Antibody Fv designs against a Pseudomonas DUF3077 domain-containing protein

The target is a DUF3077 domain-containing protein from Pseudomonas: MEITMKKMVPDPPTDLNSPRYTFPPHLPREQALLYAAKLMESLTKASDKYLNAKTDEAATSALDELARPTDLLAAVLIHLQNLERAR

The starting Fv, numbered sequentially along each chain, is: VH: EVQLVESGAEVKKPGSSVKVSCMASGGSLDYYFVSWVRQAPGQGLEWMGGIIPILEYINYAQKFQGRVTITADASTSTVYMELSSLRSEDTAVYYCARDSERHSSSSGSGGMDVWGQGTTVTVSS VL: QSALTQPASLSGSPGQSITISCSGSSSNGMGDGDVSWYQQHPGKAPKLIIYDDSKRPSGVSDRLSGSKSGTTASLTISGLQAEDEADYYCSSLDSSYKAVFGGGTKLTVL

Folding the sequences together gives this model.
Amino acid sequence: MEITMKKMVPDPPTDLNSPRYTFPPHLPREQALLYAAKLMESLTKASDKYLNAKTDEAATSALDELARPTDLLAAVLIHLQNLERAR
Amino acid sequence: EVQLVESGAEVKKPGSSVKVSCMASGGSLDYYFVSWVRQAPGQGLEWMGGIIPILEYINYAQKFQGRVTITADASTSTVYMELSSLRSEDTAVYYCARDSERHSSSSGSGGMDVWGQGTTVTVSS
Amino acid sequence: QSALTQPASLSGSPGQSITISCSGSSSNGMGDGDVSWYQQHPGKAPKLIIYDDSKRPSGVSDRLSGSKSGTTASLTISGLQAEDEADYYCSSLDSSYKAVFGGGTKLTVL
């Protein structure tokens, strides 16, 4: 019933149980944590661009920049979650 | 619209190395898995490996492990592939390709939706 | 050597339908990976025609359809036209999360 609602949200993050990208199971926890840190930095920079935007075009561009690191971060978090379940 | 432009054709001697570049225009490659795929004359497509540039996450095909190096330069939106210890069997067209970004919340990445024009590498004896 | 098996060649007459098979196993490319299909005309780069087993990118004719059942994927081209004469490749991820291609099918329209 609600599947069509996902099309109304611009560049939405993927469902954490269904990631857009899948990392192989042997990716070490430490590497995955490093990836998460890099992606959080990217999200912070895009958020700062949004807060400092001087025009509607700049604000829209900054919001669009959030989608890509969000998708990768979701994949990294699912990987970390899977590592926890296997312990 | 994103386009991928590869470097020009190369003629190389056996035992040398080649480095092919793939530059994006109209968009960034930073958050995408970018693959290298080759095709020898009259043969099929062969995946060599790829990279997510922002992470420097790299996945190589086992066949090329140890001979291929894939890198990226975010400042120029460019991905590189270097193949060392060249042999006549490495004569092929080398393509870069970007995985599609999907907005439907389905799992996994889509197919390779944007391809470079291909770089012909000839290894002559 | 391809982990995904396709017929080397197929032919059909204009207006007919043809189906190209792509067979693997859960360990060599048909496990958890979604199947994509590529069309390649001579001298050209490959073009994505099907992703996620059955979805078409924008601009790809609805005469082309994809499906997957078990470890076999299929590409069906209906209403065959001269422009469909090309090489066709399936692709998936193997159990080590590496992309693999089928050996390719040369489609001739007679």
């Amino acid at each position: 019933m609600e599947i069509t609602m996902k099309k109304m949200v611009p560049d939405p993050p993927t469902d954490l149980n269904s990631p857009r990208y899948t990392f192989p199971p042997h990716l070490p926890r430490e590497q995955a944590l490093l990836y998460a840190a890099k992606l959080m930095e990217s999200l912070t920079k895009a958020s700062d661009k949004y807060l400092n935007a001087k025009t509607d075009e700049a604000a829209t561009s900054a919001l669009d920049e959030l989608a890509r690191p969000t998708d990768l971060l979701a994949a990294v978090l699912i990987h970390l979650q899977n590592l926890e379940r296997a312990r | 619209e994103v386009q991928l432009v590869e470097s020009g054709a190369e003629v190389k001697k056996p035992g040398s190395s080649v480095k092919v570049s793939c530059m994006a225009s109209g968009g960034s490659l930073d958050y995408y898995f970018v693959s290298w795929v080759r095709q020898a004359p009259g043969q099929g497509l062969e995946w060599m490996g790829g990279i997510i540039p922002i992470l420097e996450y790299i996945n190589y095909a086992q066949k090329f492990q140890g001979r291929v190096t894939i890198t990226a330069d975010a400042s120029t939106s460019t991905v590189y592939m270097e193949l060392s210890s060249l042999r006549s069997e490495d004569t092929a067209v080398y393509y870069c390709a970007r995985d599609s970004e999907r907005h439907s919340s389905s799992s996994g990445s889509g197919g390779m939706d944007v391809w470079g024009q291909g770089t012909t590498v000839t290894v002559s004896s | 050597q391809s982990a995904l098996t396709q017929p080397a060649s197929l032919s059909g007459s204009p207006g007919q339908s043809i189906t190209i098979s792509c067979s693997g196993s859960s360990s060599n490319g048909m496990g958890d990976g979604d199947v994509s299909w590529y069309q390649q005309h001579p001298g050209k780069a490959p073009k994505l025609i099907i992703y996620d087993d059955s979805k078409r990118p924008s601009g790809v004719s609805d005469r082309l359809s994809g499906s997957k059942s078990g470890t076999t994927a299929s590409l069906t081209i209906s209403g065959l036209q001269a422009e469909d004469e090309a090489d066709y490749y399936c692709s998936s991820l193997d159990s080590s999360y590496k992309a693999v291609f089928g050996g390719g099918t040369k489609l001739t329209v007679l």

Nothing here has been measured, and all structures and effects on binding come from computational prediction.

The first design changes heavy-chain Ser104 to Lys and Ser105 to Gly in CDR-H3, where the serines graze target Arg20 and Ser18, respectively. The predicted outcome is no real change in affinity, so the starting Fv remains the template. The pose shifts, with Lys104 still only brushing Arg20 and Gly105 making no lasting contact. Neither serine seems to contribute much here.

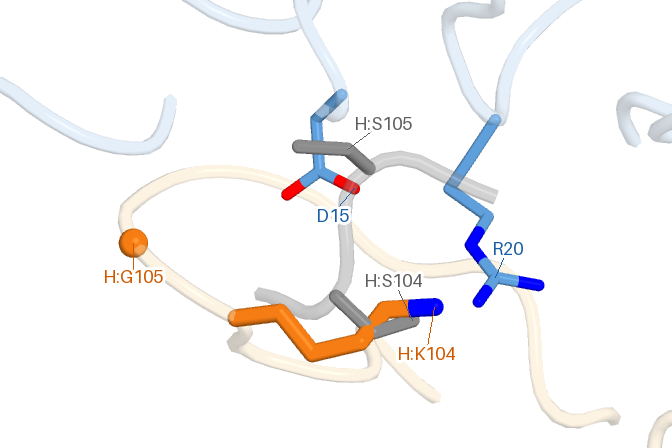
Heavy-chain Ser104 to Lys and Ser105 to Gly near target Asp15 and Arg20, with old side chains gray, new ones orange and target residues blue. In every panel, a dashed line is a polar contact in that particular model; the text follows the consensus of the predictions, so the two can differ.

Heavy-chain Ile52, in CDR-H2, rests against target Leu72 and is mutated to Phe. This binder is predicted to underperform the template by a wide margin and is dropped. No reliable pose emerges, so there are no contacts to explain the loss.

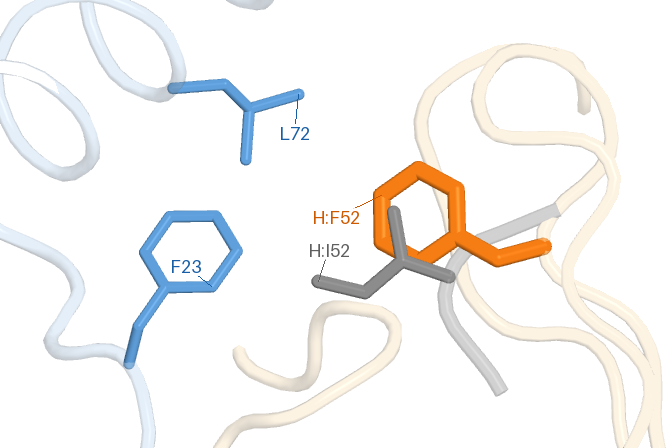
Heavy-chain Ile52 to Phe, with target Phe23 and Leu72.

Light-chain Gly33, in CDR-L1, has no stable contact with the target. If you mutate it to Tyr, predicted binding stays put, and so does the template. The pose moves and heavy-chain Arg102 settles against target Arg20, but the new ring finds no steady partner, which probably explains its lack of effect.

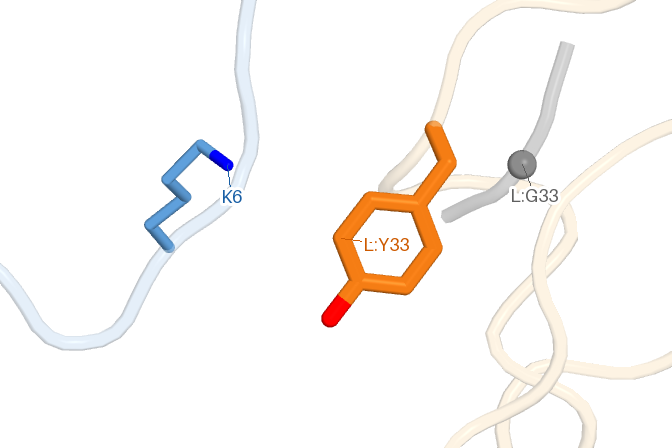
Light-chain Gly33 to Tyr, with target Lys6.

The next design pairs heavy-chain Leu55 to Ile with light-chain Tyr97 to Phe. Leu55, in CDR-H2, touches target Phe23, Tyr35 and Leu39, while Tyr97, in CDR-L3, lies along target Thr22, Pro24 and Pro25. With both in place, computed binding stays level and the template is kept. Each replacement retains the same partners, suggesting that nonpolar packing matters here and the tyrosine hydroxyl is dispensable.

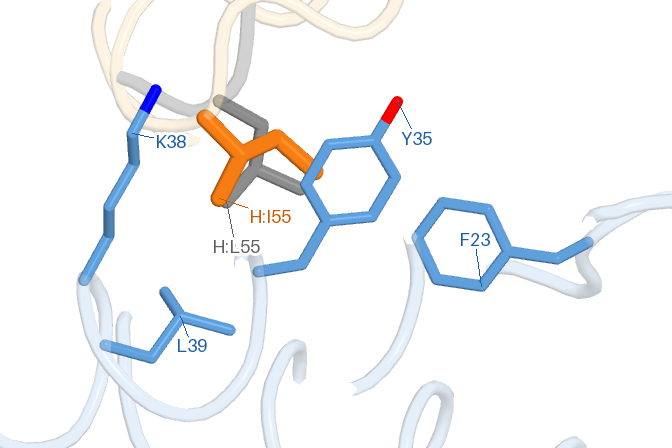
Heavy-chain Leu55 to Ile, with target Phe23, Tyr35, Lys38 and Leu39.

Heavy-chain Tyr57, in CDR-H2, contacts target Phe23, Pro24 and Tyr35. Mutating it to Leu is a predicted setback and is not kept. In the shifted pose, Leu57 loses Pro24, and heavy-chain Arg102 comes close to the like charge of target Arg20. A flat aromatic ring probably covers the proline better than a shorter, branched side chain.

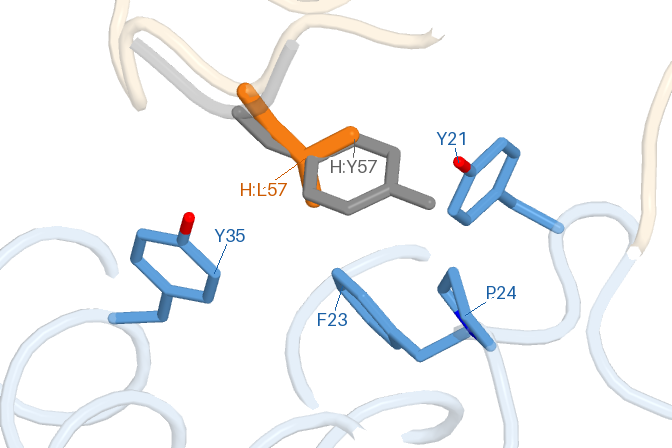
Heavy-chain Tyr57 to Leu, with target Tyr21, Phe23, Pro24 and Tyr35.

Heavy-chain Gly108, in CDR-H3, skims target Arg20, Tyr21 and Thr22. The modelled effect of mutating it to Asp is neutral, leaving the template unchanged. The pose shifts and Asp108 holds no steady contact, so its charge gains no salt bridge with Arg20.

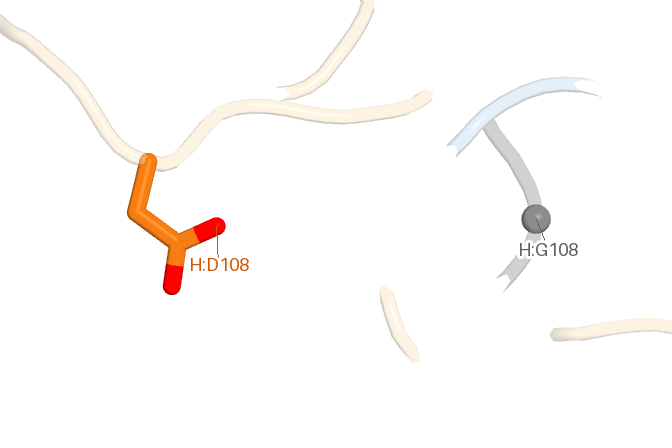
Heavy-chain Gly108 to Asp, with no target residue near enough to draw.

Heavy-chain Ile52 to Phe is now combined with heavy-chain Gly108 to Tyr, replacing a contact with target Leu72 and a light touch on target Arg20 to Thr22. The predicted outcome is a loss of affinity, and the pair is dropped. Phe52 meets target Tyr21 and Leu72, and Tyr108 meets Tyr21 and Pro24. However, the pose shifts, separating heavy-chain Tyr31 from target Leu39 and heavy-chain Tyr57 from target Phe23 and Pro24. These losses may outweigh the gains.

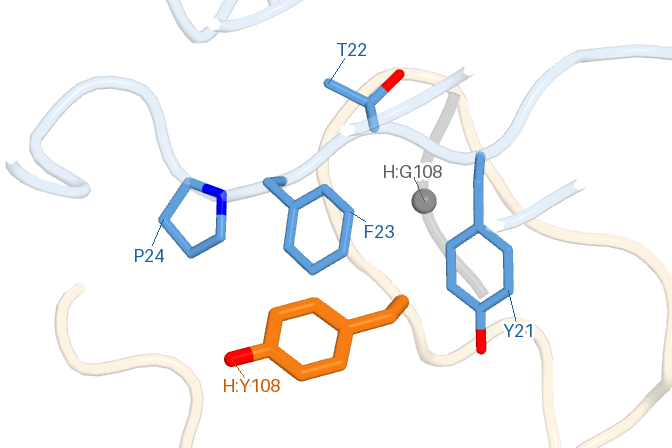
Heavy-chain Gly108 to Tyr, with target Tyr21, Thr22, Phe23 and Pro24.

Heavy-chain Ile54, in CDR-H2, just reaches target Lys38, Leu39, Ser42 and Leu72. The binder bearing Ile54 to Phe is predicted to outperform the template and replaces it. Phe54 packs against Lys38, Leu39 and Ser42, and its backbone hydrogen-bonds to Lys38, although heavy-chain Tyr31 gives up its packing on Ser42. The larger ring likely fills space along this helix that Ile left open.

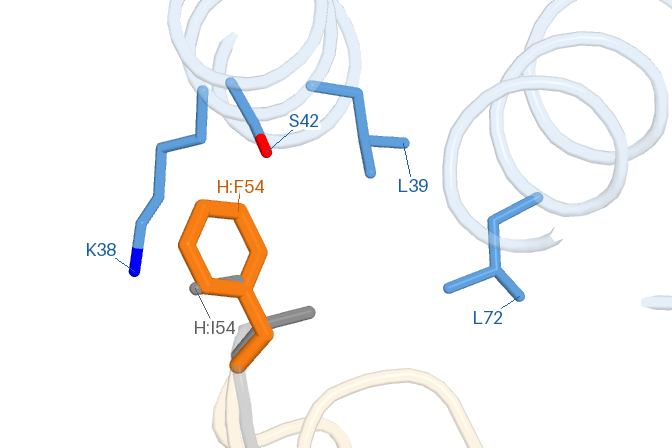
Heavy-chain Ile54 to Phe, with target Lys38, Leu39, Ser42 and Leu72.

In this template, heavy-chain Leu55 touches target Tyr35 and Leu39, and heavy-chain Tyr57 touches target Phe23, Pro24 and Tyr35. If you mutate Leu55 to Thr and Tyr57 to Phe, predicted binding goes down sharply, so neither is kept. Phe57 retains its partners and adds target Tyr21 and Leu27, whereas Thr55 loses Leu39. A small polar residue in a hydrophobic patch is the likelier cause, though neither mutation is tested alone.

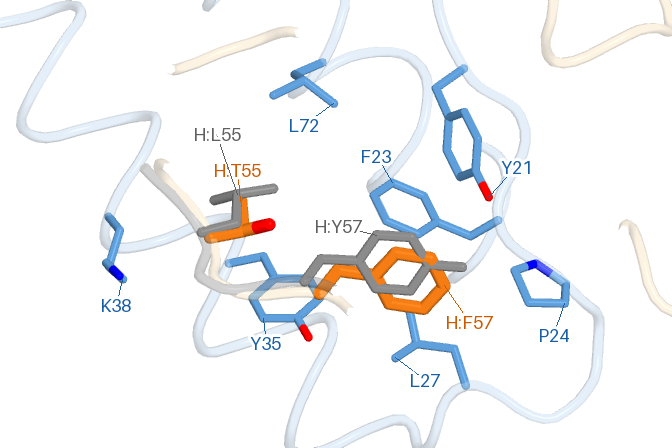
Heavy-chain Leu55 to Thr and Tyr57 to Phe, with target residues including Phe23, Pro24 and Tyr35.

Heavy-chain Tyr32, in CDR-H1, leans on target Arg68 and is mutated to Glu. With Glu in place, computed binding stays level and the template stands. Glu32 forms a salt bridge with Arg68 and a hydrogen bond to target Tyr21, while heavy-chain His103 gains contacts with target Pro19 and Arg20. The cost of stripping water from the charges may offset these gains.

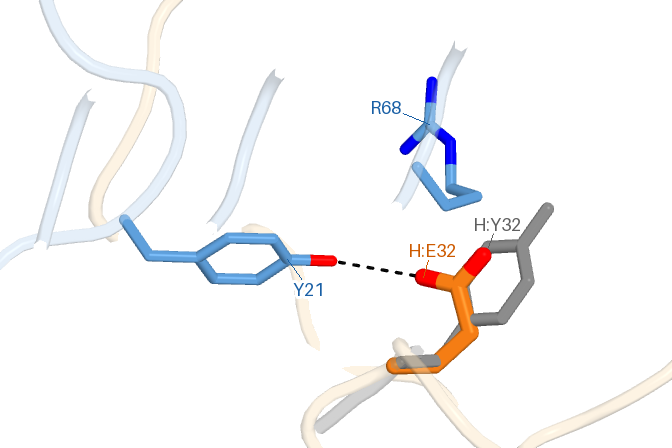
Heavy-chain Tyr32 to Glu, with target Tyr21 and Arg68.

The next design combines heavy-chain Ile52 to Phe, heavy-chain Ser106 to Met and light-chain Gly33 to Tyr. Ile52 touches target Phe23 and Leu72, Ser106 in CDR-H3 grazes target Ser18 and Pro19, and Gly33 has no steady partner. Together they are a predicted improvement and become the template. In a shifted pose, Phe52 meets target Tyr21 and Leu72, and Met106 covers Phe23 and Pro24 while pairing backbones with target Thr22. Light-chain Tyr33 stays unengaged. The backbone of heavy-chain Tyr31 now hydrogen-bonds to target Tyr21. A closer fit to this target loop may explain the gain, but no single mutation can be credited. Phe52, unfavorable earlier, seems to depend on its surroundings.

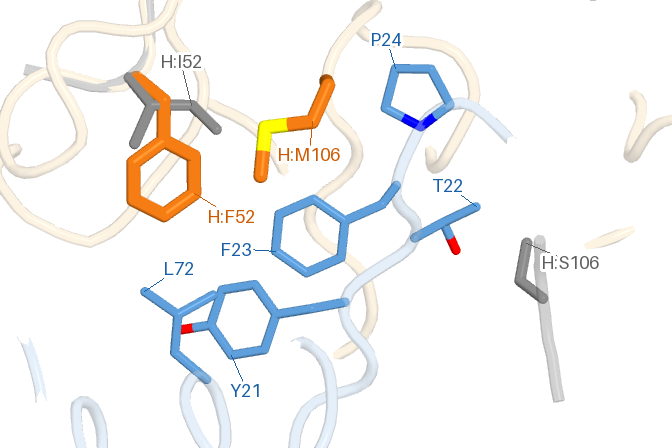
Heavy-chain Ile52 to Phe and Ser106 to Met, with target Tyr21 through Pro24 and Leu72.

Heavy-chain Leu55 now contacts target Phe23, Tyr35 and Leu72, and the backbone of heavy-chain Glu101, in CDR-H3, hydrogen-bonds to target Arg68. The modelled effect of Leu55 to Met with Glu101 to Val is strongly negative, and both are dropped. The pose shifts, Met55 keeps only Tyr35, and Val101 hardly reaches Arg68. Heavy-chain Tyr31, Tyr32 and Phe54 lose hydrogen bonds to target Tyr21, Arg68 and Lys38, respectively. Either mutation could be responsible.

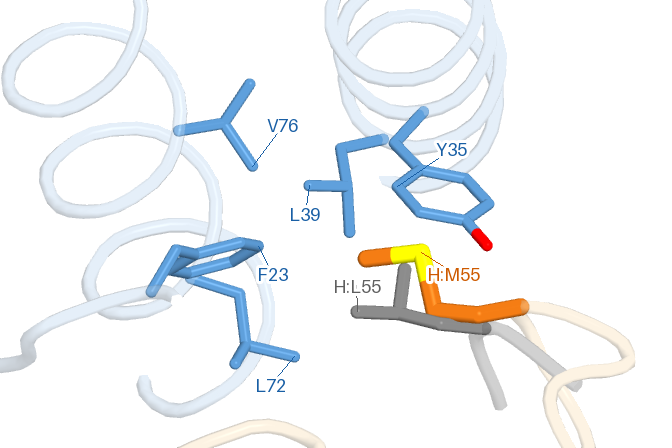
Heavy-chain Leu55 to Met, with target Phe23, Tyr35, Leu39, Leu72 and Val76.

Another design joins heavy-chain Leu55 to Met with heavy-chain Met106 to Tyr and light-chain Asp34 to Glu. Leu55 sits on target Phe23, Tyr35 and Leu72, Met106 holds target Thr22 to Pro24, and Asp34 in CDR-L1 forms a salt bridge with target Arg20. The predicted outcome is a large loss of affinity, so the template stays. In the altered pose, Met55 loses Leu72, Tyr106 only brushes target Pro12 and Asp71, and Glu34 loses the bridge. Release of the target loop probably contributes.

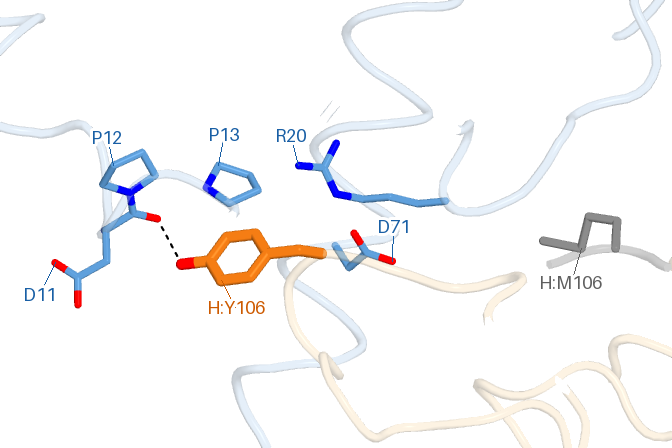
Heavy-chain Met106 to Tyr, with target Asp11, Pro12, Pro13, Arg20 and Asp71.

Heavy-chain Ser104 now pairs its backbone with those of target Arg20 and Thr22 and touches Tyr21. The binder bearing Ser104 to Trp is predicted to underperform the template and is set aside. Trp104 keeps those interactions and adds target Phe23, Arg68, Leu72 and Ala75. Yet heavy-chain Tyr31 and Phe52 lose their hold on Tyr21, and heavy-chain Tyr32 loses its hydrogen bond to Arg68. The bulky ring seems to gain contacts at its neighbors' expense.

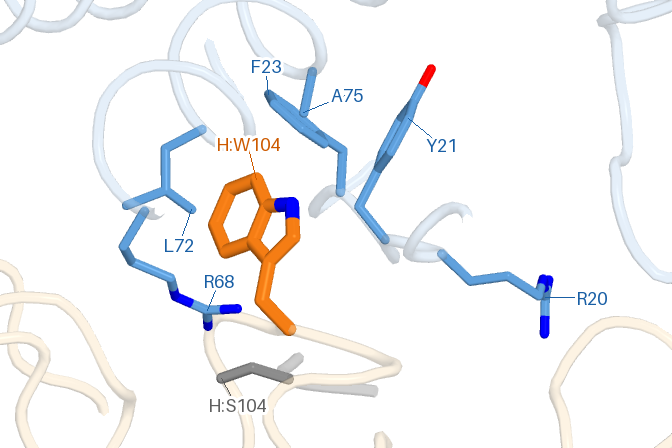
Heavy-chain Ser104 to Trp, with target residues including Tyr21, Phe23, Arg68 and Leu72.

Heavy-chain Tyr32 bonds to target Arg68, heavy-chain Leu55 touches target Phe23, Tyr35 and Leu72, and light-chain Asp52 in CDR-L2 pairs with target Arg20. If you mutate Tyr32 to Glu, Leu55 to Trp and Asp52 to Glu, predicted binding goes down steeply, and none is kept. Both glutamates form salt bridges with those arginines, and Trp55 additionally reaches target Val76. But the pose shifts, and heavy-chain Tyr31 and Phe52 again lose their contacts with target Tyr21. Crowding by Trp55 is plausible but not isolated.

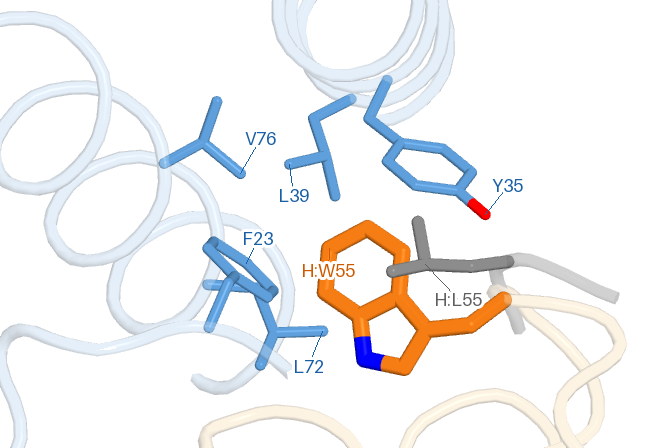
Heavy-chain Leu55 to Trp, with target Phe23, Tyr35, Leu39, Leu72 and Val76.

Heavy-chain Arg102, in CDR-H3, touches target Asn17 and pairs backbones with Arg20, while light-chain Tyr97 lies on target Phe23 to Pro25 and hydrogen-bonds to the Phe23 backbone. With Arg102 to Glu and Tyr97 to Trp in place, computed binding rises, and this design becomes the template. Trp97 spans target Thr22 through Pro25, Glu102 only grazes Arg20, and heavy-chain Glu101 gains a salt bridge with target Arg68. A broader ring over the prolines and less positive charge near the arginines may both help.

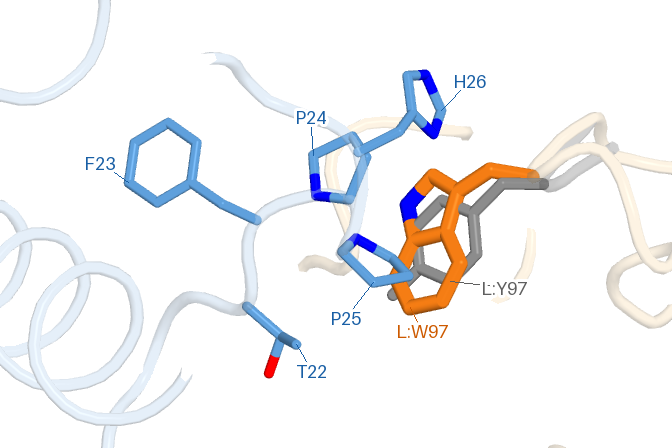
Light-chain Tyr97 to Trp, with target Thr22 through His26.

Light-chain Asp34 and Asp52 no longer have steady target contacts. Mutating Asp34 to Arg and Asp52 to Thr is a predicted neutral change, and the template is retained. Neither replacement engages the target, which likely explains why even a charge reversal is tolerated.

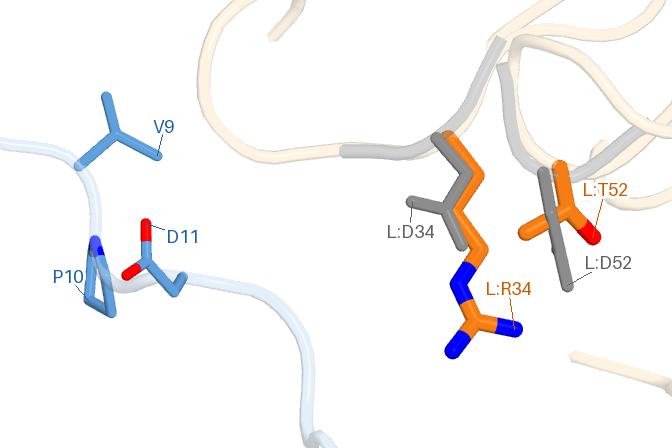
Light-chain Asp34 to Arg and Asp52 to Thr, with target Val9, Pro10 and Asp11.

The next design changes heavy-chain Tyr31 to Val, Tyr32 to Trp and Met106 to Leu. Tyr31, in CDR-H1, hydrogen-bonds to target Tyr21 and Ser42 and packs against Arg68, Pro69 and Leu72. Tyr32 bonds to Arg68, and Met106 covers target Tyr21, Phe23 and Pro24. The modelled effect is strongly negative, and all three are dropped. The pose shifts, Val31 contacts only Arg68, Trp32 packs there without a hydrogen bond, and Leu106 loses Tyr21. Shrinking Tyr31 removes the most contacts, though the others may share responsibility.

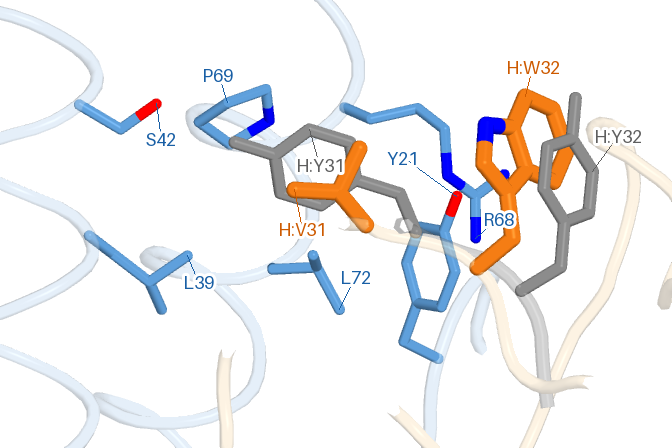
Heavy-chain Tyr31 to Val and Tyr32 to Trp, with target residues including Tyr21, Ser42, Arg68 and Leu72.

The best design carries heavy-chain Phe52, Phe54, Glu102 and Met106 with light-chain Tyr33 and Trp97. It has a confidently modelled interface and is predicted to bind far better than the starting Fv.

Its sequence is: VH: EVQLVESGAEVKKPGSSVKVSCMASGGSLDYYFVSWVRQAPGQGLEWMGGIFPFLEYINYAQKFQGRVTITADASTSTVYMELSSLRSEDTAVYYCARDSEEHSSMSGSGGMDVWGQGTTVTVSS VL: QSALTQPASLSGSPGQSITISCSGSSSNGMGDYDVSWYQQHPGKAPKLIIYDDSKRPSGVSDRLSGSKSGTTASLTISGLQAEDEADYYCSSLDSSWKAVFGGGTKLTVL

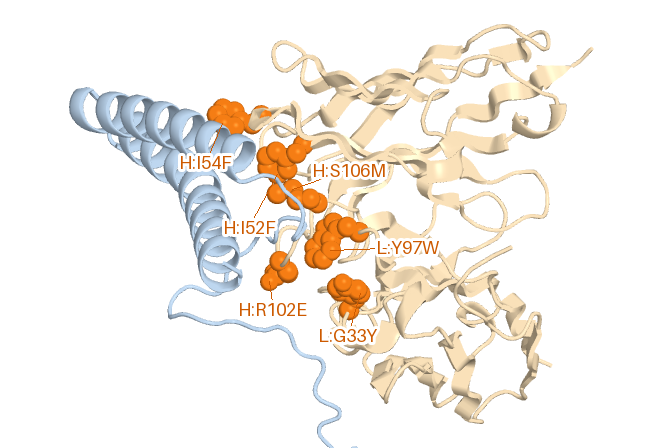
The final complex, with the target pale blue, the binder pale orange and mutated side chains as orange spheres.

The predictions favor a binder that grips both the target loop from Arg20 to Pro25 and the neighboring helices. On the helices, they favor aromatic rings: heavy-chain Tyr31 at target Ser42, Pro69 and Leu72, Phe54 along target Lys38 to Ser42, and, in the right surroundings, Phe52 between target Tyr21 and Leu72. Target Arg68 suits polar partners such as heavy-chain Tyr32 and Glu101. Heavy-chain position 55 suits a branched, medium-sized hydrophobe against target Phe23 and Tyr35.

On the loop, the predictions favor rings at heavy-chain 57 and light-chain 97 over the prolines, a flexible nonpolar heavy-chain Met106, and a small heavy-chain Ser104 that pairs backbones with the target.

They disfavor Leu at heavy-chain 57, Trp at heavy-chain 104, and the combinations that shrink heavy-chain Tyr31 or put Thr, Met or Trp at heavy-chain 55. Extra contacts and salt bridges do not reliably improve predicted binding, especially when they come with a looser hold on target Tyr21.